Fitting a minibinder to the strands and loops of MarR

This site posed a problem of mixed chemistry. Aromatic and aliphatic side chains on its strands lay beside glutamates, glutamines and exposed backbone groups, so a binder had to cover greasy surface while accommodating polar neighbours. The target was the regulatory protein MarR from Bacteroidaceae, and the binder was a helical miniprotein of 94 residues. All structures and outcomes here came from computational prediction, and none was measured in an assay.

Target sequence: MEKESAAFRELMLQLFRTRMTFRRAVQRALKKTEAGITFEMLQVLRCLWEEQGISQQVLAERIAKGKAALSNLIMNLEKKNYVYRLENPSDRRNKQVFLSEEGSLFYKRISIALDAIYESAGVAIGLEKVKSMSADLKLTGDVLEKV

Starting binder: SARELRRLLFPVRFSLRGAPEKYAKLARELSDIAQALLDRAERRPPTRSDLRVAWALLEAARAVRRGAPDDELAALKERVEQLRREGDAEDDDD

Predicted structure:
Amino acid sequence: MEKESAAFRELMLQLFRTRMTFRRAVQRALKKTEAGITFEMLQVLRCLWEEQGISQQVLAERIAKGKAALSNLIMNLEKKNYVYRLENPSDRRNKQVFLSEEGSLFYKRISIALDAIYESAGVAIGLEKVKSMSADLKLTGDVLEKV
Amino acid sequence: SARELRRLLFPVRFSLRGAPEKYAKLARELSDIAQALLDRAERRPPTRSDLRVAWALLEAARAVRRGAPDDELAALKERVEQLRREGDAEDDDD
């Protein structure tokens, strides 16, 4: 019982450290672009790349940010012409957020750099071990949702 | 405005490029309608009707990309076509 607890606590610590290391690698790639895009702004662009025209409410939920924090991210991205908002005349209650052509070209460019990071790490660790870790993390997440 | 129309039709085309192969024919049909709106906007300013069609195209394109059920896709396509017919009638009044 105490051995399982200590081991699981160490796993959670390693996940946190891995997340922070990944964040720093992404931040280095973003800095090289000189576009002034933060990690949080990149998460907004990624969500819009996956689905254009979602509401601000849905977008806030997907990046796990409050309404005020998301509003600031959108405003900064609008100043850079990377996103824009439109109001549907048929549904005036919800502004929808869109990736501009400039924002889409930027995301395509940074995603190439991100893919290079993923490939380098994947080769260094090995495909089968990466797959095994992914499955174990999914199991871990499923267990944690039930506790 | 022509700016708003282009800002709607870029994400339409963007969404349709990612459409499942099962829906390739529908995606092509919706893309053709989007192109027709862009071509018309080269000759005259978009009408309010053109913008309504563009919004309906966006809803349809997003549904195609996510693989929505066939009955939903049929209803969305009919909505686009109905709005186009309404827009043609309004143009004749000018």
């Amino acid at each position: 019982m105490e051995k399982e607890s200590a081991a699981f606590r160490e796993l959670m610590l390693q996940l946190f450290r891995t997340r922070m290391t990944f964040r720093r690698a992404v931040q280095r790639a973003l800095k090289k672009t000189e576009a002034g895009i933060t990690f949080e702004m990149l998460q907004v662009l990624r969500c819009l790349w996956e689905e254009q025209g979602i509401s601000q409410q849905v977008l806030a939920e997907r990046i796990a940010k409050g309404k005020a924090a998301l509003s600031n991210l959108i405003m900064n991205l609008e100043k850079k012409n990377y996103v824009y908002r439109l109001e549907n005349p048929s549904d005036r209650r919800n502004k929808q957020v869109f990736l501009s052509e400039e924002g889409s070209l930027f995301y395509k460019r940074i995603s190439i750099a991100l893919d290079a990071i993923y490939e380098s790490a994947g080769v260094a660790i090995g495909l089968e071990k990466v797959k095994s870790m992914s499955a174990d993390l999914k199991l871990t997440g499923d267990v944690l949702e039930k506790v | 405005s022509a700016r708003e129309l282009r800002r709607l039709l870029f994400p339409v085309r963007f969404s349709l490029r990612g459409a499942p192969e099962k829906y390739a024919k529908l995606a092509r049909e919706l893309s053709d309608i989007a192109q027709a709106l862009l071509d018309r906007a080269e000759r005259r300013p978009p009408t309010r009707s053109d913008l309504r069609v563009a919004w309906a195209l966006l809803e349809a394109a997003r549904a195609v990309r996510r693989g929505a059920p066939d009955d939903e896709l049929a209803a969305l396509k009919e909505r686009v076509e109905q709005l186009r017919r309404e827009g043609d009638a309004e143009d004749d009044d000018d």

The binder approached with two helices. Its first carried R7, L8, F10, P11 and F14, and its third carried W55, L58, K62's precursor R62, and R65. Each round was built on the current lead and compared with it.

In round 1, R7->K + F14->Y was predicted to be unfavorable for binding. K7 kept its backbone hydrogen bond to the target's Y84 and also reached L86. F14 had lain against the target's W49 and Q52, whereas Y14 traded the packing on W49 for a hydrogen bond to its backbone. The binder's F10 and R62 each lost a contact too, and this round could not apportion the blame.

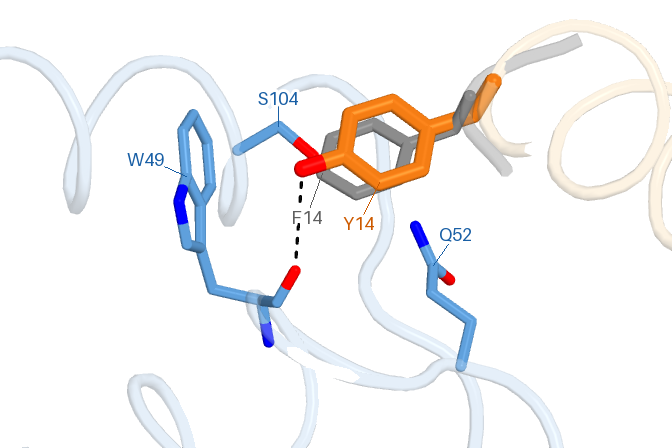
F14->Y near the target's W49, Q52 and S104, with the old side chain gray, the new one orange and target residues blue. The close-ups each come from a single predicted structure, whose polar contacts are dashed; some don't hold up in repeat predictions, and the text doesn't count them.

Upon R65->Y in round 2, the modelled complex formed less readily. The arginine had donated a hydrogen bond to the backbone of the target's E50, which the tyrosine only grazed. A long, flexible cation probably suited this acidic edge better than a rigid ring.

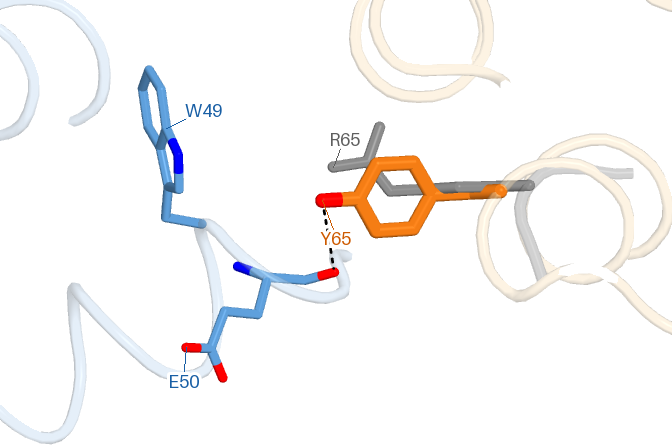
R65->Y beside the target's W49 and E50.

With L58->T introduced in round 3, the predicted affinity fell. Leucine had rested on the target's F98, and the shorter, more polar threonine made no lasting contact with the target. The loss of that hydrophobic cover was the likely cost.

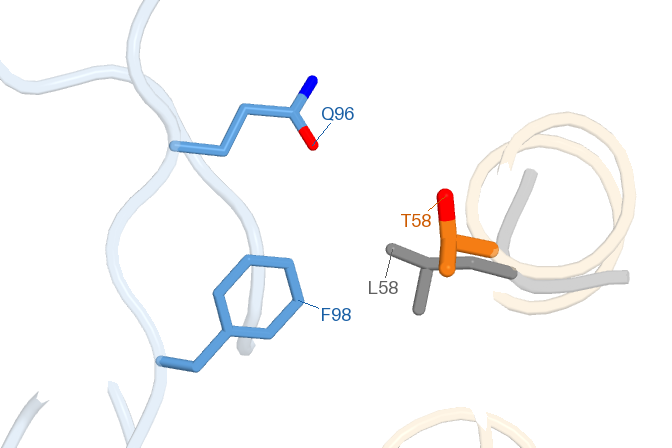
L58->T with the target's Q96 and F98.

Round 4 swapped in L8->F + L58->F and gave a weaker predicted binder. F8 added the target's F98 to its contact with L86, and F58 spread from F98 to Q52 and G53. However, the binder's W55 lost L86, its F14 lost Q52, and its R48 came near the like charge of the target's R92. The larger rings may have pushed their neighbours out of place.

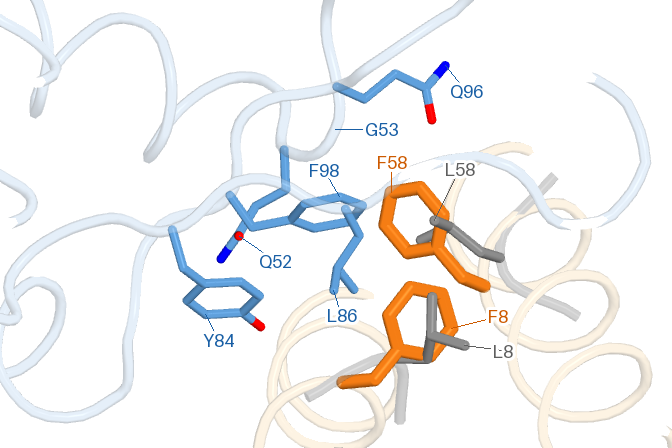
L8->F and L58->F among the target's Q52, G53, Y84, L86, Q96 and F98.

Applied in round 5, R62->K was predicted to be beneficial. Lysine preserved the arginine's salt bridge to the target's E51 and its hydrogen bonds to the backbone of Q52 and G53, while adding packing against E51 and Q52. The slimmer cation apparently settled closer to this loop. This design became the current lead.

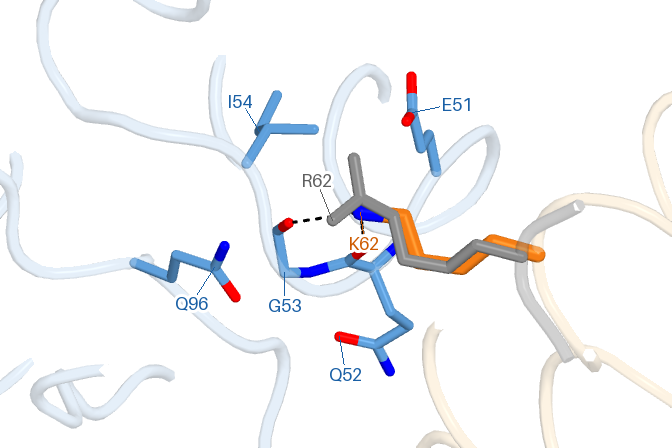
R62->K with the target's E51, Q52, G53, I54 and Q96.

In round 6, R7->E + L58->M was strongly unfavorable for predicted binding. E7 still packed and hydrogen bonded with the target's Y84, and M58 still touched F98, so the contacts did not explain the drop. Charge reversal near an acidic surface or a more flexible side chain on F98 could have contributed.

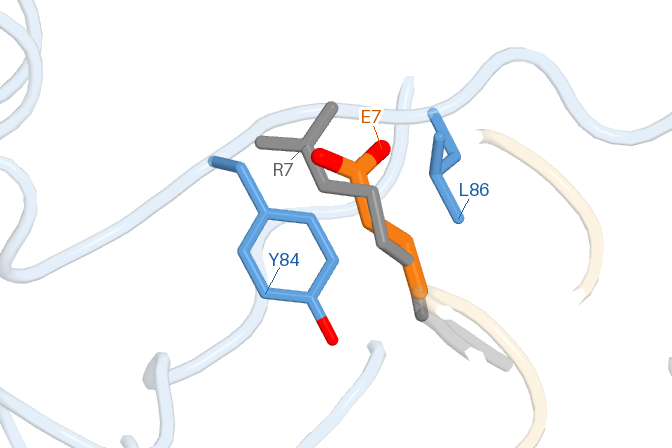
R7->E beside the target's Y84 and L86.

Upon P11->H in round 7, the complex was predicted to form far less readily. Histidine retained the proline's packing on the target's Q52 and F98 and added hydrogen bonds to Q52, Y84 and the backbone of L99. Meanwhile the binder's R7 lost its backbone bond to Y84, F10 left S100, and R65 lost a bond to the backbone of W49. I would infer that the ring was too bulky here and disturbed the seating of the binder.

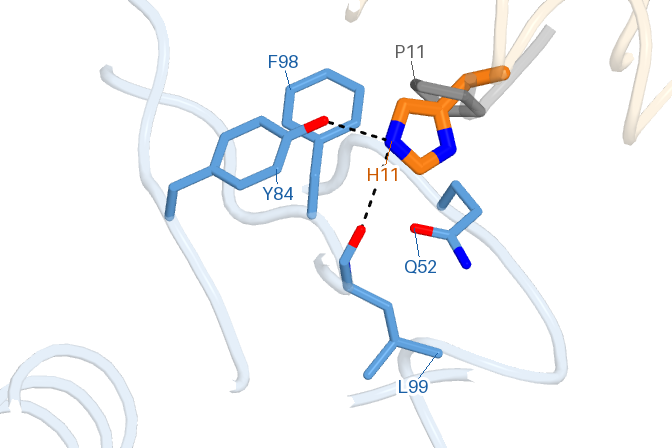
P11->H among the target's Q52, Y84, F98 and L99.

With L8->D in round 8, the computed affinity dropped. Leucine had packed against the target's L86, but aspartate scarcely reached it. A short carboxylate was presumably a poor partner for that hydrocarbon surface.

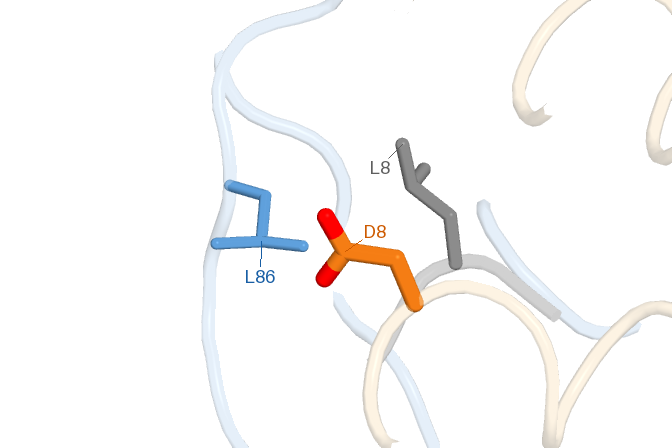
L8->D next to the target's L86.

Swapping in P11->A + K25->P in round 9 produced a stronger predicted binder. A11 touched the target's Q52 and F98 as proline had, and the binder's E4 gained packing on L86. Position 25, in the second helix, had no steady target contact before or after. Alanine may have relaxed the first helix while staying small, or proline may have stiffened the second, but neither was tested alone. Both were carried into the current lead, alongside K62.

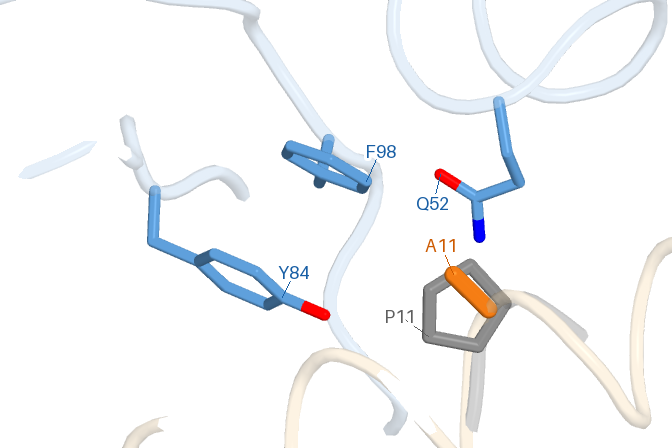
P11->A with the target's Q52, Y84 and F98.

Applied in round 10, W55->Y was predicted to be detrimental. The tryptophan had spanned the target's L86, E87, N88, P89, Q96 and F98. Tyrosine kept N88 and P89 and hydrogen bonded to the backbone of E87, but gave up the three strand residues. That bond evidently could not replace the breadth of the indole.

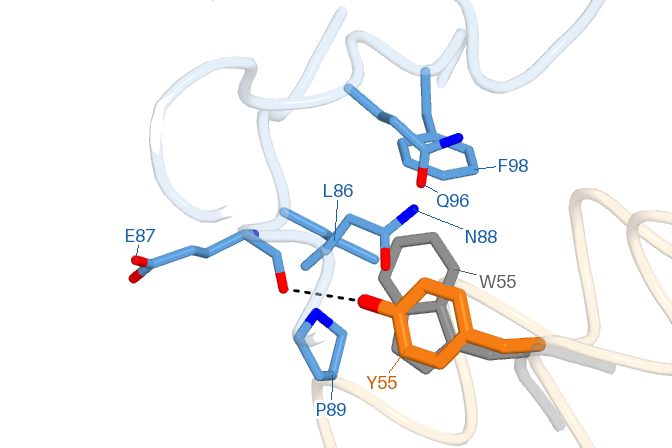
W55->Y against the target's L86, E87, N88, P89, Q96 and F98.

In round 11, S15->N was unfavorable for modelled binding. This serine in the binder's first helix had only brushed the target's Q52, whereas asparagine packed on it and bonded to its backbone. In exchange, the binder's F10 lost S100 and F14 lost L99 and S104, suggesting that the new bond came with a shift of the helix.

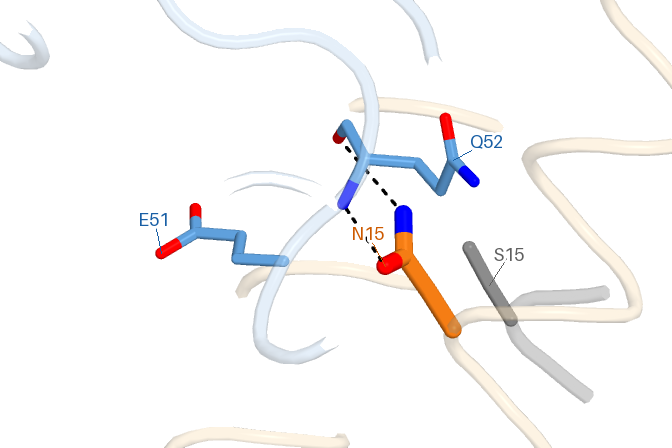
S15->N near the target's E51 and Q52.

Upon L58->K in round 12, the computed complex formed less readily. Lysine still lay on the target's F98 and added hydrogen bonds to Q96 and the backbone of G53, but the binder's K62 lost its bond to the backbone of Q52. Partly burying a second cation beside K62 may have cost more than the new bonds returned.

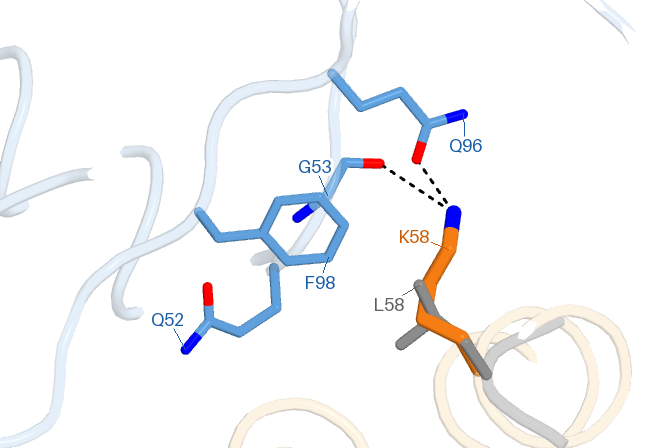
L58->K among the target's Q52, G53, Q96 and F98.

With R7->K introduced alone in round 13, the predicted affinity held steady, and the lead stayed as it was. Lysine reproduced the arginine's packing and backbone bond with the target's Y84. This pointed to F14->Y as the likelier liability in round 1, although the background had since changed.

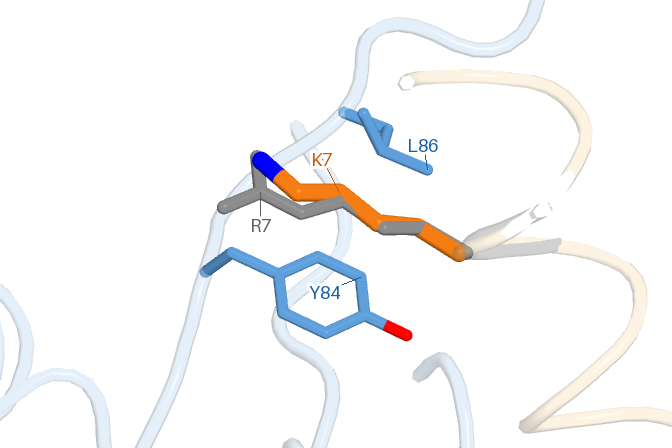
R7->K beside the target's Y84 and L86.

Round 14 swapped in R7->W + F10->R, and the binder ended up much weaker in the prediction. W7 held the target's Y84 and added L86. R10 exchanged the phenylalanine's packing on S100 and E101 for a salt bridge to E101, and the binder's F14 lost L99 and S104. The ion pair may have been a poor substitute for aromatic packing, though W7 could also have been responsible.

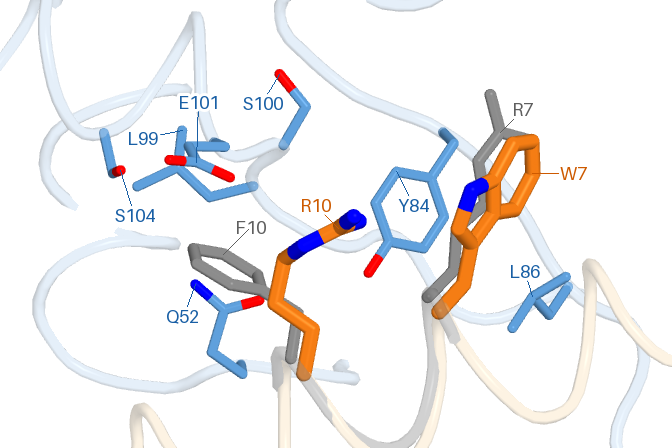
R7->W and F10->R with the target's Q52, Y84, L86, L99, S100, E101 and S104.

Applied in round 15, R7->S + K62->Y was predicted to be highly detrimental. S7 retained the contacts with the target's Y84. Y62 kept the lysine's packing and its bonds to the loop backbone but could not form the salt bridge to E51, and the binder's R65 lost its bond to W49. The missing ion pair was a plausible cause, though both replacements removed a positive charge.

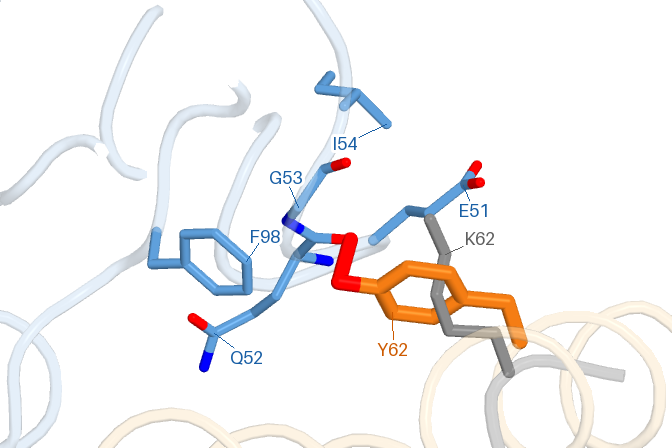
K62->Y with the target's E51, Q52, G53, I54 and F98.

In round 16, R7->Q + F10->W was about neutral for predicted binding and was not kept. Q7 maintained the contacts with the target's Y84, and W10 covered S100 and E101 and extended to S104. The binder's F14 again lost L99 and S104, so that loss need not be costly in itself. Unless the two replacements offset each other, position 7 could do without a charge and position 10 could take a larger ring.

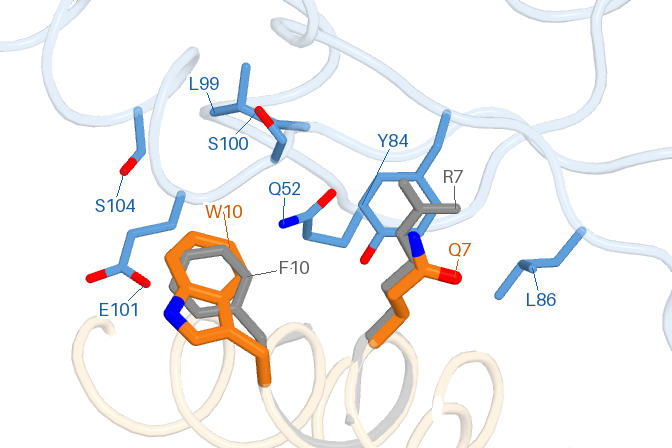
R7->Q and F10->W with the target's Q52, Y84, L86, L99, S100, E101 and S104.

The best design overall was the one from round 9, carrying P11->A + K25->P + R62->K. It was predicted to bind far better than the starting design, with a confidently modelled interface.

Final binder: SARELRRLLFAVRFSLRGAPEKYAPLARELSDIAQALLDRAERRPPTRSDLRVAWALLEAAKAVRRGAPDDELAALKERVEQLRREGDAEDDDD

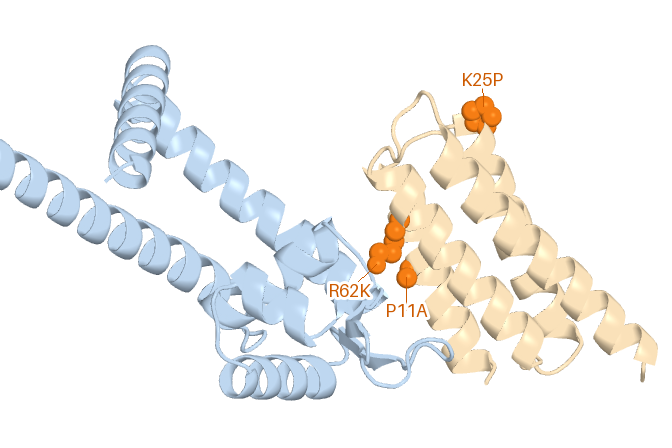
The final complex, with the target pale blue, the binder pale orange and the side chains that differ from the start as orange spheres.

The predictions favored hydrophobic cover over the target's L86 and F98, supplied by leucines at binder positions 8 and 58 and a broad tryptophan at 55. They favored an aromatic ring at 10 against S100 and E101, phenylalanine at 14 against W49 and Q52, and small residues at 11 and 15. Along the target's acidic edge they favored cations, with lysine at 62 pairing with E51 and arginine at 65 bonding to the backbone of W49 and E50. Position 7 held Y84 through its backbone with every side chain tried, but only lysine and glutamine appeared in designs that matched their arginine parent. The changes to avoid were polar or charged replacements of the leucines, bulk at 11, and new hydrogen bonds gained at the expense of existing contacts.